Designing a minibinder against inosine/xanthosine triphosphatase

A binder at this site must cover greasy side chains while also satisfying the acidic groups and exposed backbone beside them, which give up water only at a cost. The target is inosine/xanthosine triphosphatase from Pseudomonadota, and the binder has 66 residues. All structures and binding outcomes here come from computer prediction, not measurement.

Target sequence: MATIVVASKNPVKVGAVEEAFRAMMPEGDLAFVPVEVDSGVPDQPMGDEETRLGAITRAENARFVQTNAQFCVGLEGGIAVVEGQAYTFAWMAILDQAGTLSTSRSLMLPLPSEIMERVQAGVELGHAIDEVFGTTNIKHKGGAFGIFTDNRLTRKSVYVDTLIAALVPFTNPVFGSA

Starting binder: MTVEDRLRDLVQQYHAVAAAGADREALERLKRELKALFDSSPGLSPQVERIFAFYLREMEEDIAAQ

Here is the predicted structure of the unmutated complex.
Amino acid sequence: MATIVVASKNPVKVGAVEEAFRAMMPEGDLAFVPVEVDSGVPDQPMGDEETRLGAITRAENARFVQTNAQFCVGLEGGIAVVEGQAYTFAWMAILDQAGTLSTSRSLMLPLPSEIMERVQAGVELGHAIDEVFGTTNIKHKGGAFGIFTDNRLTRKSVYVDTLIAALVPFTNPVFGSA
Amino acid sequence: MTVEDRLRDLVQQYHAVAAAGADREALERLKRELKALFDSSPGLSPQVERIFAFYLREMEEDIAAQ
Repeated sequence: MATIVVASKNPVKVGAVEEAFRAMMPEGDLAFVPVEVDSGVPDQPMGDEETRLGAITRAENARFVQTNAQFCVGLEGGIAVVEGQAYTFAWMAILDQAGTLSTSRSLMLPLPSEIMERVQAGVELGHAIDEVFGTTNIKHKGGAFGIFTDNRLTRKSVYVDTLIAALVPFTNPVFGSA
Repeated sequence: MTVEDRLRDLVQQYHAVAAAGADREALERLKRELKALFDSSPGLSPQVERIFAFYLREMEEDIAAQ
């Protein structure tokens, strides 16, 4: 049995990790253990570097507290501004028992200015969406991805695809056939 | 048993208590033990110091939510 530690208790993140690992390791006997860990970055990371660092730090801190895990997975959502347009995205970090790290970034979704104004005023993205659109606890549901695409994308489906990409170096022998 | 091993043990106990309904007295005991360990452990790496600070804060928040 392989233990996969998920560095978050958010059910969308946990479910995405389960789906991605079962897709890429269909013969594996997998157990998923969610834990709360420090991200080492602000609650709303800004830019690729800070968001990626948050994902990596979560995976590293999970490995520190659960030394017998075969994989530790960090997921961190962030916001970047490119040429005046705000986008949301997430970074994924997968750390194996040997200390090998793989990271991948999700697609970026444009954010409306009303959301960005609240984020710049210090409101976390999920709360900002809830305020503008009258939703409750959207970060545990489809998130910005779901609400703005009429559920053609969801937070979970985007995370699953990104995690599958991050799993490639561990599952494709071309990366580690030596 | 190293400081890091003792920290891991306390964190694992915390996760178990939190999962079992976050009994206030158990949380307060764990917080006291974690604080005592931190206070008696000089020369910690920045990563380990942040882990101590994080779980002390989490325990404080859980206790306050009682």

On the target, a helix presents Glu60, Asn61, Phe64 and Val65, next to a strand and loop bearing Val35, Glu36, Val37 and Asp38. The binder meets them with its first and third helices. Each variant mutates the running best, initially this starting binder.

Arg8 to Tyr, in the first helix, is predicted to be strongly unfavorable. Arg8 hydrogen bonds to the backbone of target Phe64 and lies against that residue and Thr67. With tyrosine, no reliable bound arrangement emerges, perhaps because a rigid ring cannot follow arginine's flexible path.

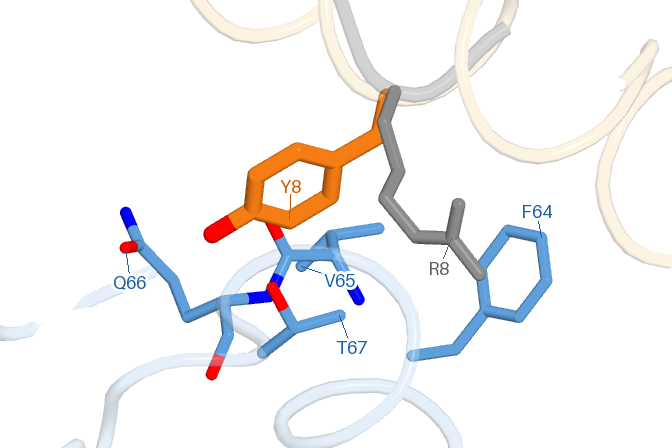
Arg8 to Tyr, overlaid on the earlier pose near target Phe64 and Thr67, with the old side chain gray, the new orange and target residues blue. Dashes in these pictures mark polar contacts in a single prediction; the description keeps to bonds found in a majority of the models.

For Asp9 to Ser, Glu25 to Ala and Gln47 to Arg, the bottom line is improved predicted binding. Positions 9 and 25 make no lasting target contact. On the third helix, Arg47 keeps glutamine's hydrogen bond to target Asn61 and adds one to the backbone of Glu60, while binder His15 gains one to the backbone of target Glu36. Arginine's reach is a plausible cause, though not isolated. All three mutations carry forward.

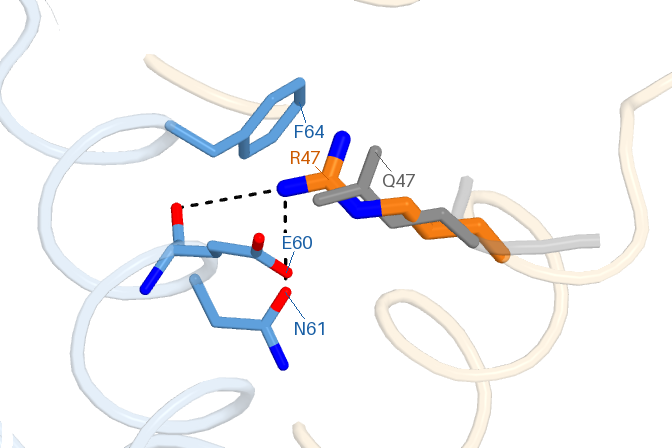
Gln47 to Arg beside target Glu60, Asn61 and Phe64.

With Arg8 to Glu and His15 to Phe, modelled binding comes out far weaker than for the running best. The complex becomes uncertain. Both original residues hydrogen bond to target backbone, at Phe64 and Glu36 respectively, and neither replacement side chain can ordinarily donate such a bond.

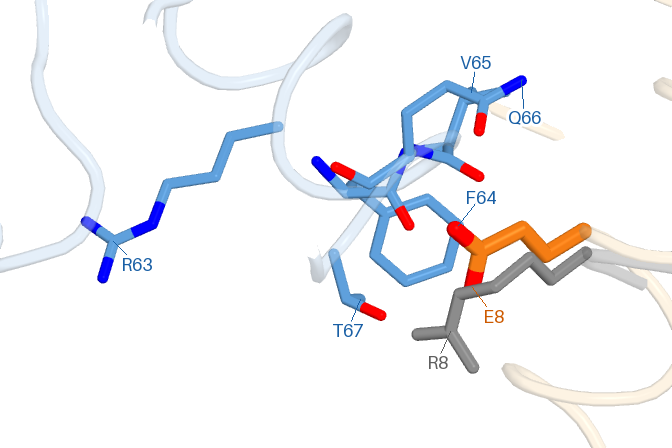
Arg8 to Glu, overlaid on the earlier pose near target Phe64, Val65 and Thr67.

Arg50 to Tyr with Phe54 to Glu, both in the third helix, is computed to be very unfavorable. Arg50 only grazes target Asp38, but Phe54 rests across Glu36, Val37 and Asp38. The variant finds no dependable placement, possibly because it sets a carboxylate between those acids.

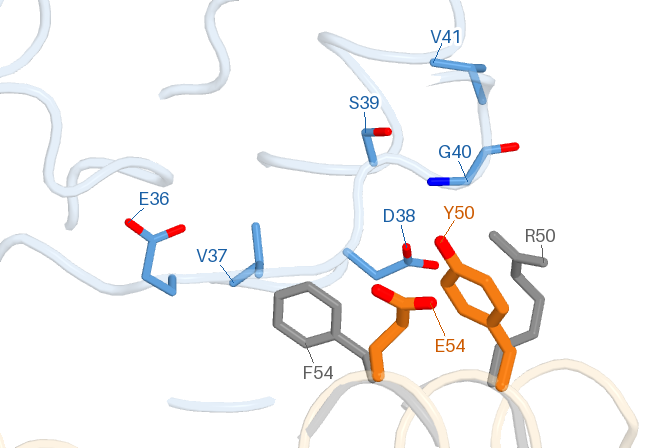
Phe54 to Glu and Arg50 to Tyr, overlaid on the earlier pose along target Glu36 to Val41.

The verdict on Arg8 to Ile and Phe54 to Tyr is much poorer predicted binding. Isoleucine cannot supply Arg8's hydrogen bond, and tyrosine adds a hydroxyl to the ring lying on the target loop. Either could explain why no convincing complex forms.

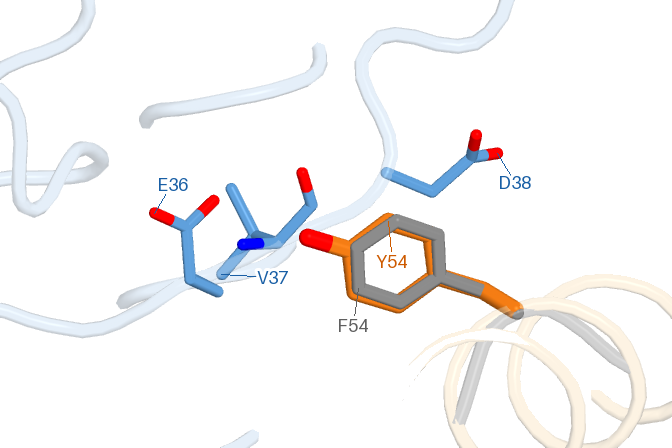
Phe54 to Tyr, overlaid on the earlier pose near target Glu36, Val37 and Asp38.

With Glu4 to Gly, Arg47 to Lys and Ile51 to Phe, expected binding falls far below the running best. Glu4 and Ile51 both touch target Phe64; glycine removes one side chain and phenylalanine may crowd the other spot. Lysine keeps the charge but lacks arginine's forked donor group. The variant's placement is too uncertain to separate these effects.

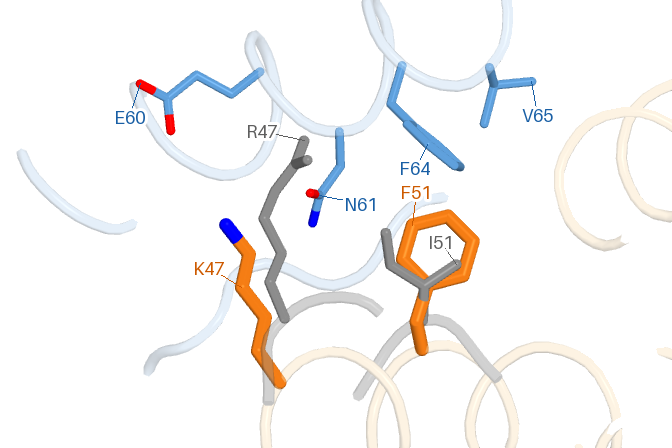
Ile51 to Phe and Arg47 to Lys near target Glu60, Asn61 and Phe64.

Arg47 to Ile with Arg50 to Asp is strongly unfavorable in the prediction. No credible pose remains. Isoleucine cannot make Arg47's bonds to target Glu60 and Asn61, and aspartate may be repelled by target Asp38.

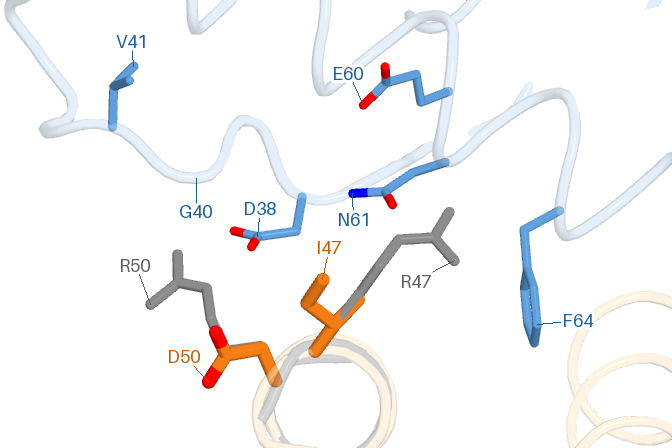
Arg47 to Ile and Arg50 to Asp, overlaid on the earlier pose near target Asp38, Glu60 and Asn61.

Ala18 to Met, Arg50 to Glu and Tyr55 to Asp add up to much poorer modelled binding. Ala18 merely brushes target Lys9, whereas Tyr55 touches target Glu36 and hydrogen bonds to its backbone. The pose becomes unreliable, perhaps because new acids face an already acidic loop.

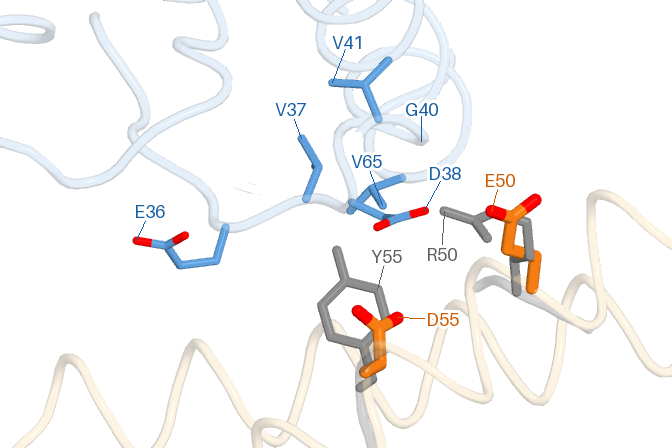
Tyr55 to Asp and Arg50 to Glu, overlaid on the earlier pose near target Glu36 and Asp38.

With Tyr55 to Phe alone, predicted binding is far weaker than for the running best. Only a hydroxyl is removed, yet no trustworthy complex survives. Its hydrogen bond to the backbone of target Glu36 therefore looks like an anchor.

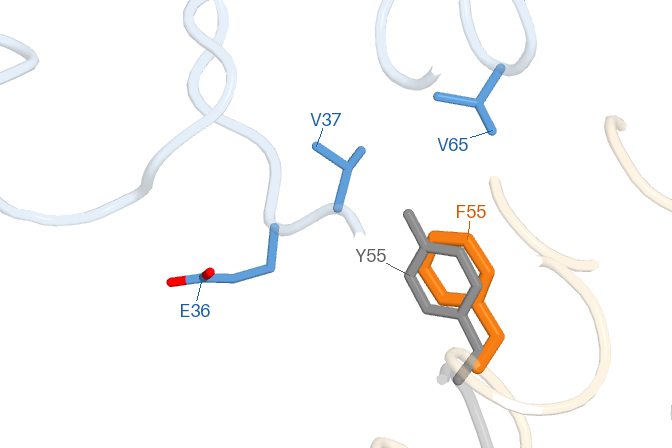
Tyr55 to Phe near target Glu36, Val37 and Val65.

His15 to Gln, in the first helix, is predicted to be favorable. Glutamine still lies against target Val35, although histidine's bond to the Glu36 backbone disappears. Binder Arg50 now touches target Gly40, and Ile51 touches Asn61. A flexible, neutral amide may let the helices settle more comfortably. This becomes the running best.

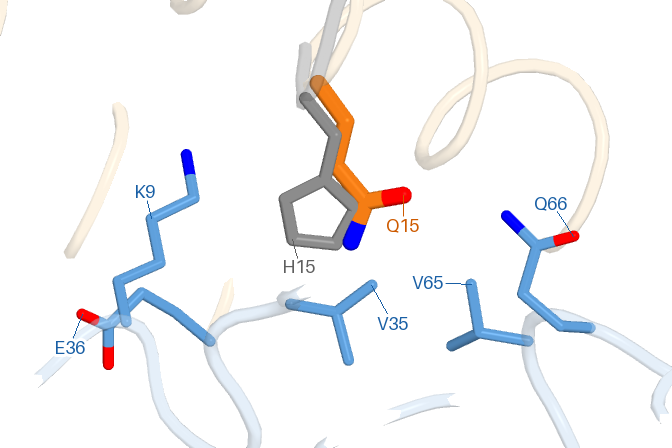
His15 to Gln near target Val35, Glu36 and Val65.

The bottom line on Gln15 to Lys, Arg47 to Trp and Tyr55 to Val is much poorer computed binding. The variant has no well-defined pose. It disturbs the contact with target Val35 and replaces the side chains bonding to the Glu60 and Glu36 backbones, though losing Tyr55's hydroxyl could suffice.

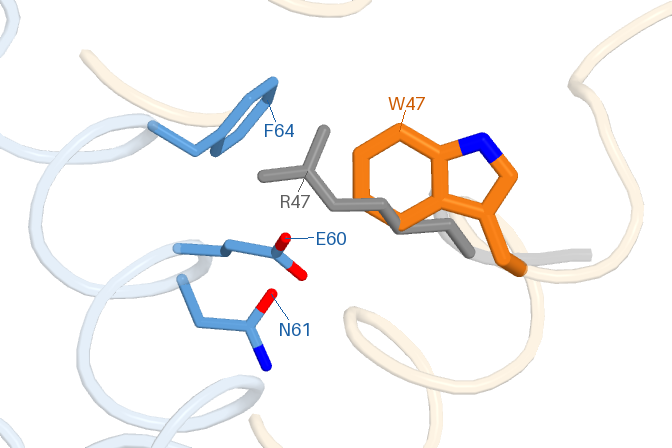
Arg47 to Trp, overlaid on the earlier pose near target Glu60, Asn61 and Phe64.

With Glu4 to Val, Phe54 to Asn and Glu58 to Gln, modelled binding comes out weaker than for the running best. Val4 still touches target Phe64, and Gln58 trades a repulsion with target Glu36 for a hydrogen bond to its backbone. Asn54, however, hardly reaches the loop. The binder shifts, gaining some contacts but losing Leu7's with target Phe64 and Arg47's bond to Glu60. The missing ring may outweigh the relieved repulsion.

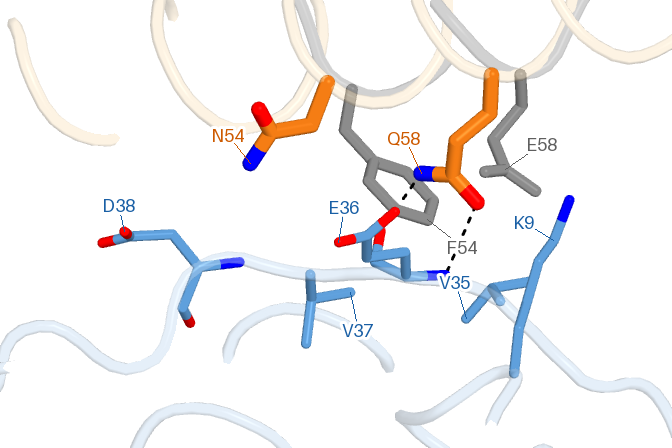
Phe54 to Asn and Glu58 to Gln near target Glu36, Val37 and Asp38, with the old binder overlaid on the new pose.

Met59 to Thr with Asp62 to Glu, late in the third helix, is computed to be favorable. Neither position holds a steady target contact. Binder Gln15 gains a hydrogen bond to the backbone of target Glu36, while Glu4 and Val11 lose packing and Arg50 loses a salt bridge to target Asp38. These contacts do not clearly explain the gain. Both mutations are kept.

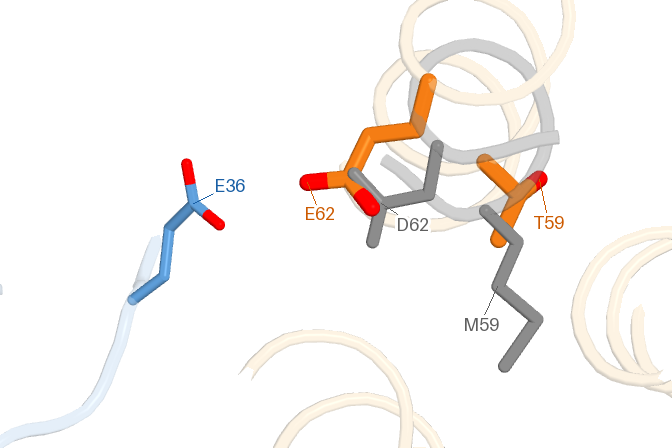
Asp62 to Glu and Met59 to Thr, shown with target Glu36.

For Gln15 to Ile, Arg50 to Leu and Glu62 to Asp, the result is much poorer predicted binding. No dependable complex appears. Isoleucine might suit target Val35 but cannot bond to the Glu36 backbone, and leucine removes a positive charge near Asp38.

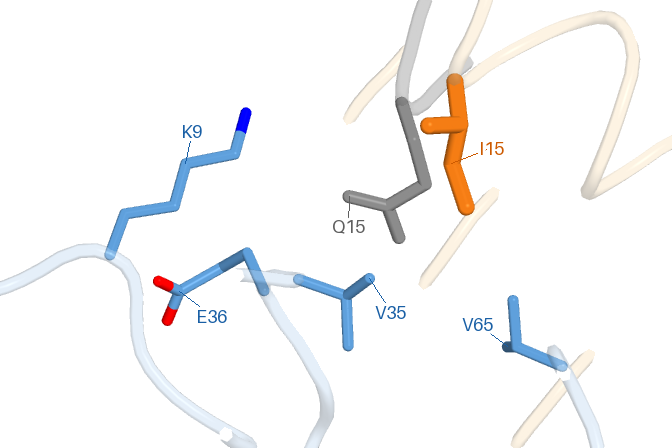
Gln15 to Ile near target Val35 and Glu36.

With Gln12 to Leu, in the first helix, expected binding is far weaker than for the running best. Gln12 hydrogen bonds to the backbone of target Val65, whereas leucine only skims Val65 and Gln66. Binder Val11 regains contact with Val65, but Gln15 loses its backbone bond. Added grease apparently cannot replace the amide.

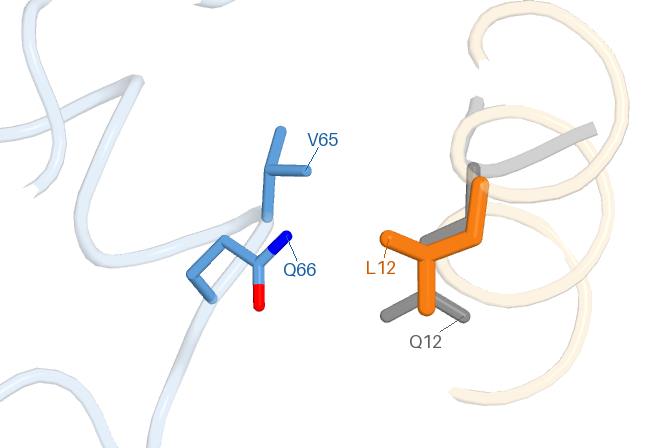
Gln12 to Leu beside target Val65 and Gln66.

Phe54 to His is predicted to be strongly unfavorable. The pose becomes doubtful, suggesting that a smaller, more polar ring cannot cover target Glu36, Val37 and Asp38 as phenylalanine does.

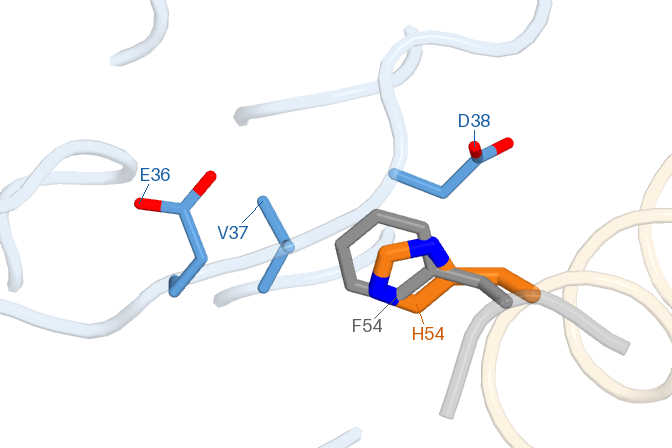
Phe54 to His beside target Glu36, Val37 and Asp38.

The bottom line on Glu4 to Pro, Arg8 to Asn and Glu62 to Asp is much poorer modelled binding. Pro4 packs against target Phe64. Asn8 keeps the backbone hydrogen bond but leans on target Val65 instead of Phe64 and Thr67, and position 62 still makes no steady contact. Arginine's length may matter beyond its bond, though proline could also disturb the helix.

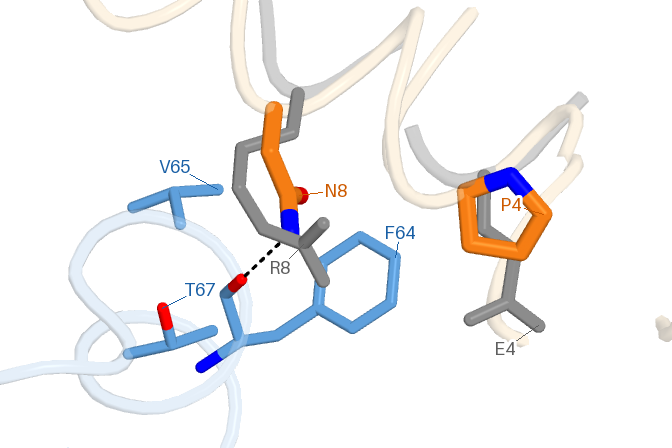
Arg8 to Asn and Glu4 to Pro near target Phe64, Val65 and Thr67.

The overall best design carries Asp9 to Ser, His15 to Gln, Glu25 to Ala, Gln47 to Arg, Met59 to Thr and Asp62 to Glu. It is predicted to bind far better than the start, with a confidently modelled interface.

Final binder: MTVEDRLRSLVQQYQAVAAAGADRAALERLKRELKALFDSSPGLSPRVERIFAFYLRETEEEIAAQ

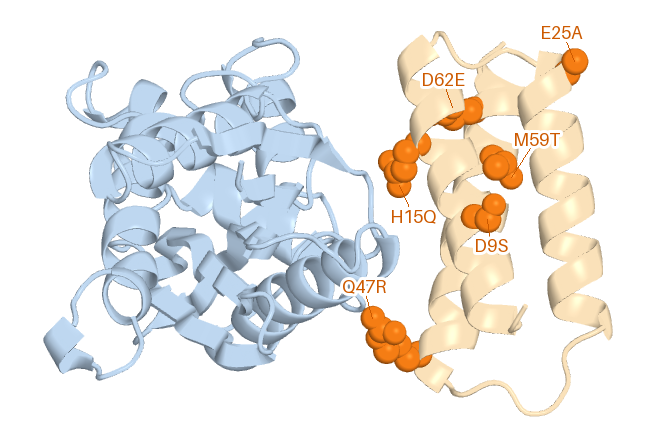
The final complex, with the target pale blue, the binder pale orange and side chains differing from the start as orange spheres.

The predictions favor a binder that hydrogen bonds to this target's exposed backbone: Arg8 to Phe64, Gln12 to Val65, Gln15 and Tyr55 to Glu36, and Arg47 to Glu60, with a further bond to Asn61. Around these donors, binder Leu7 and Ile51 cover target Phe64, and Phe54 lays a nonpolar ring across the acidic loop. Single mutations argue most clearly for keeping Arg8, Gln12, Phe54 and Tyr55, and for glutamine over histidine at position 15. The predictions disfavor trading these donors for hydrophobic side chains or making position 54 polar. Less certainly, since such mutations never appear alone, they disfavor new acids facing target Glu36 and Asp38.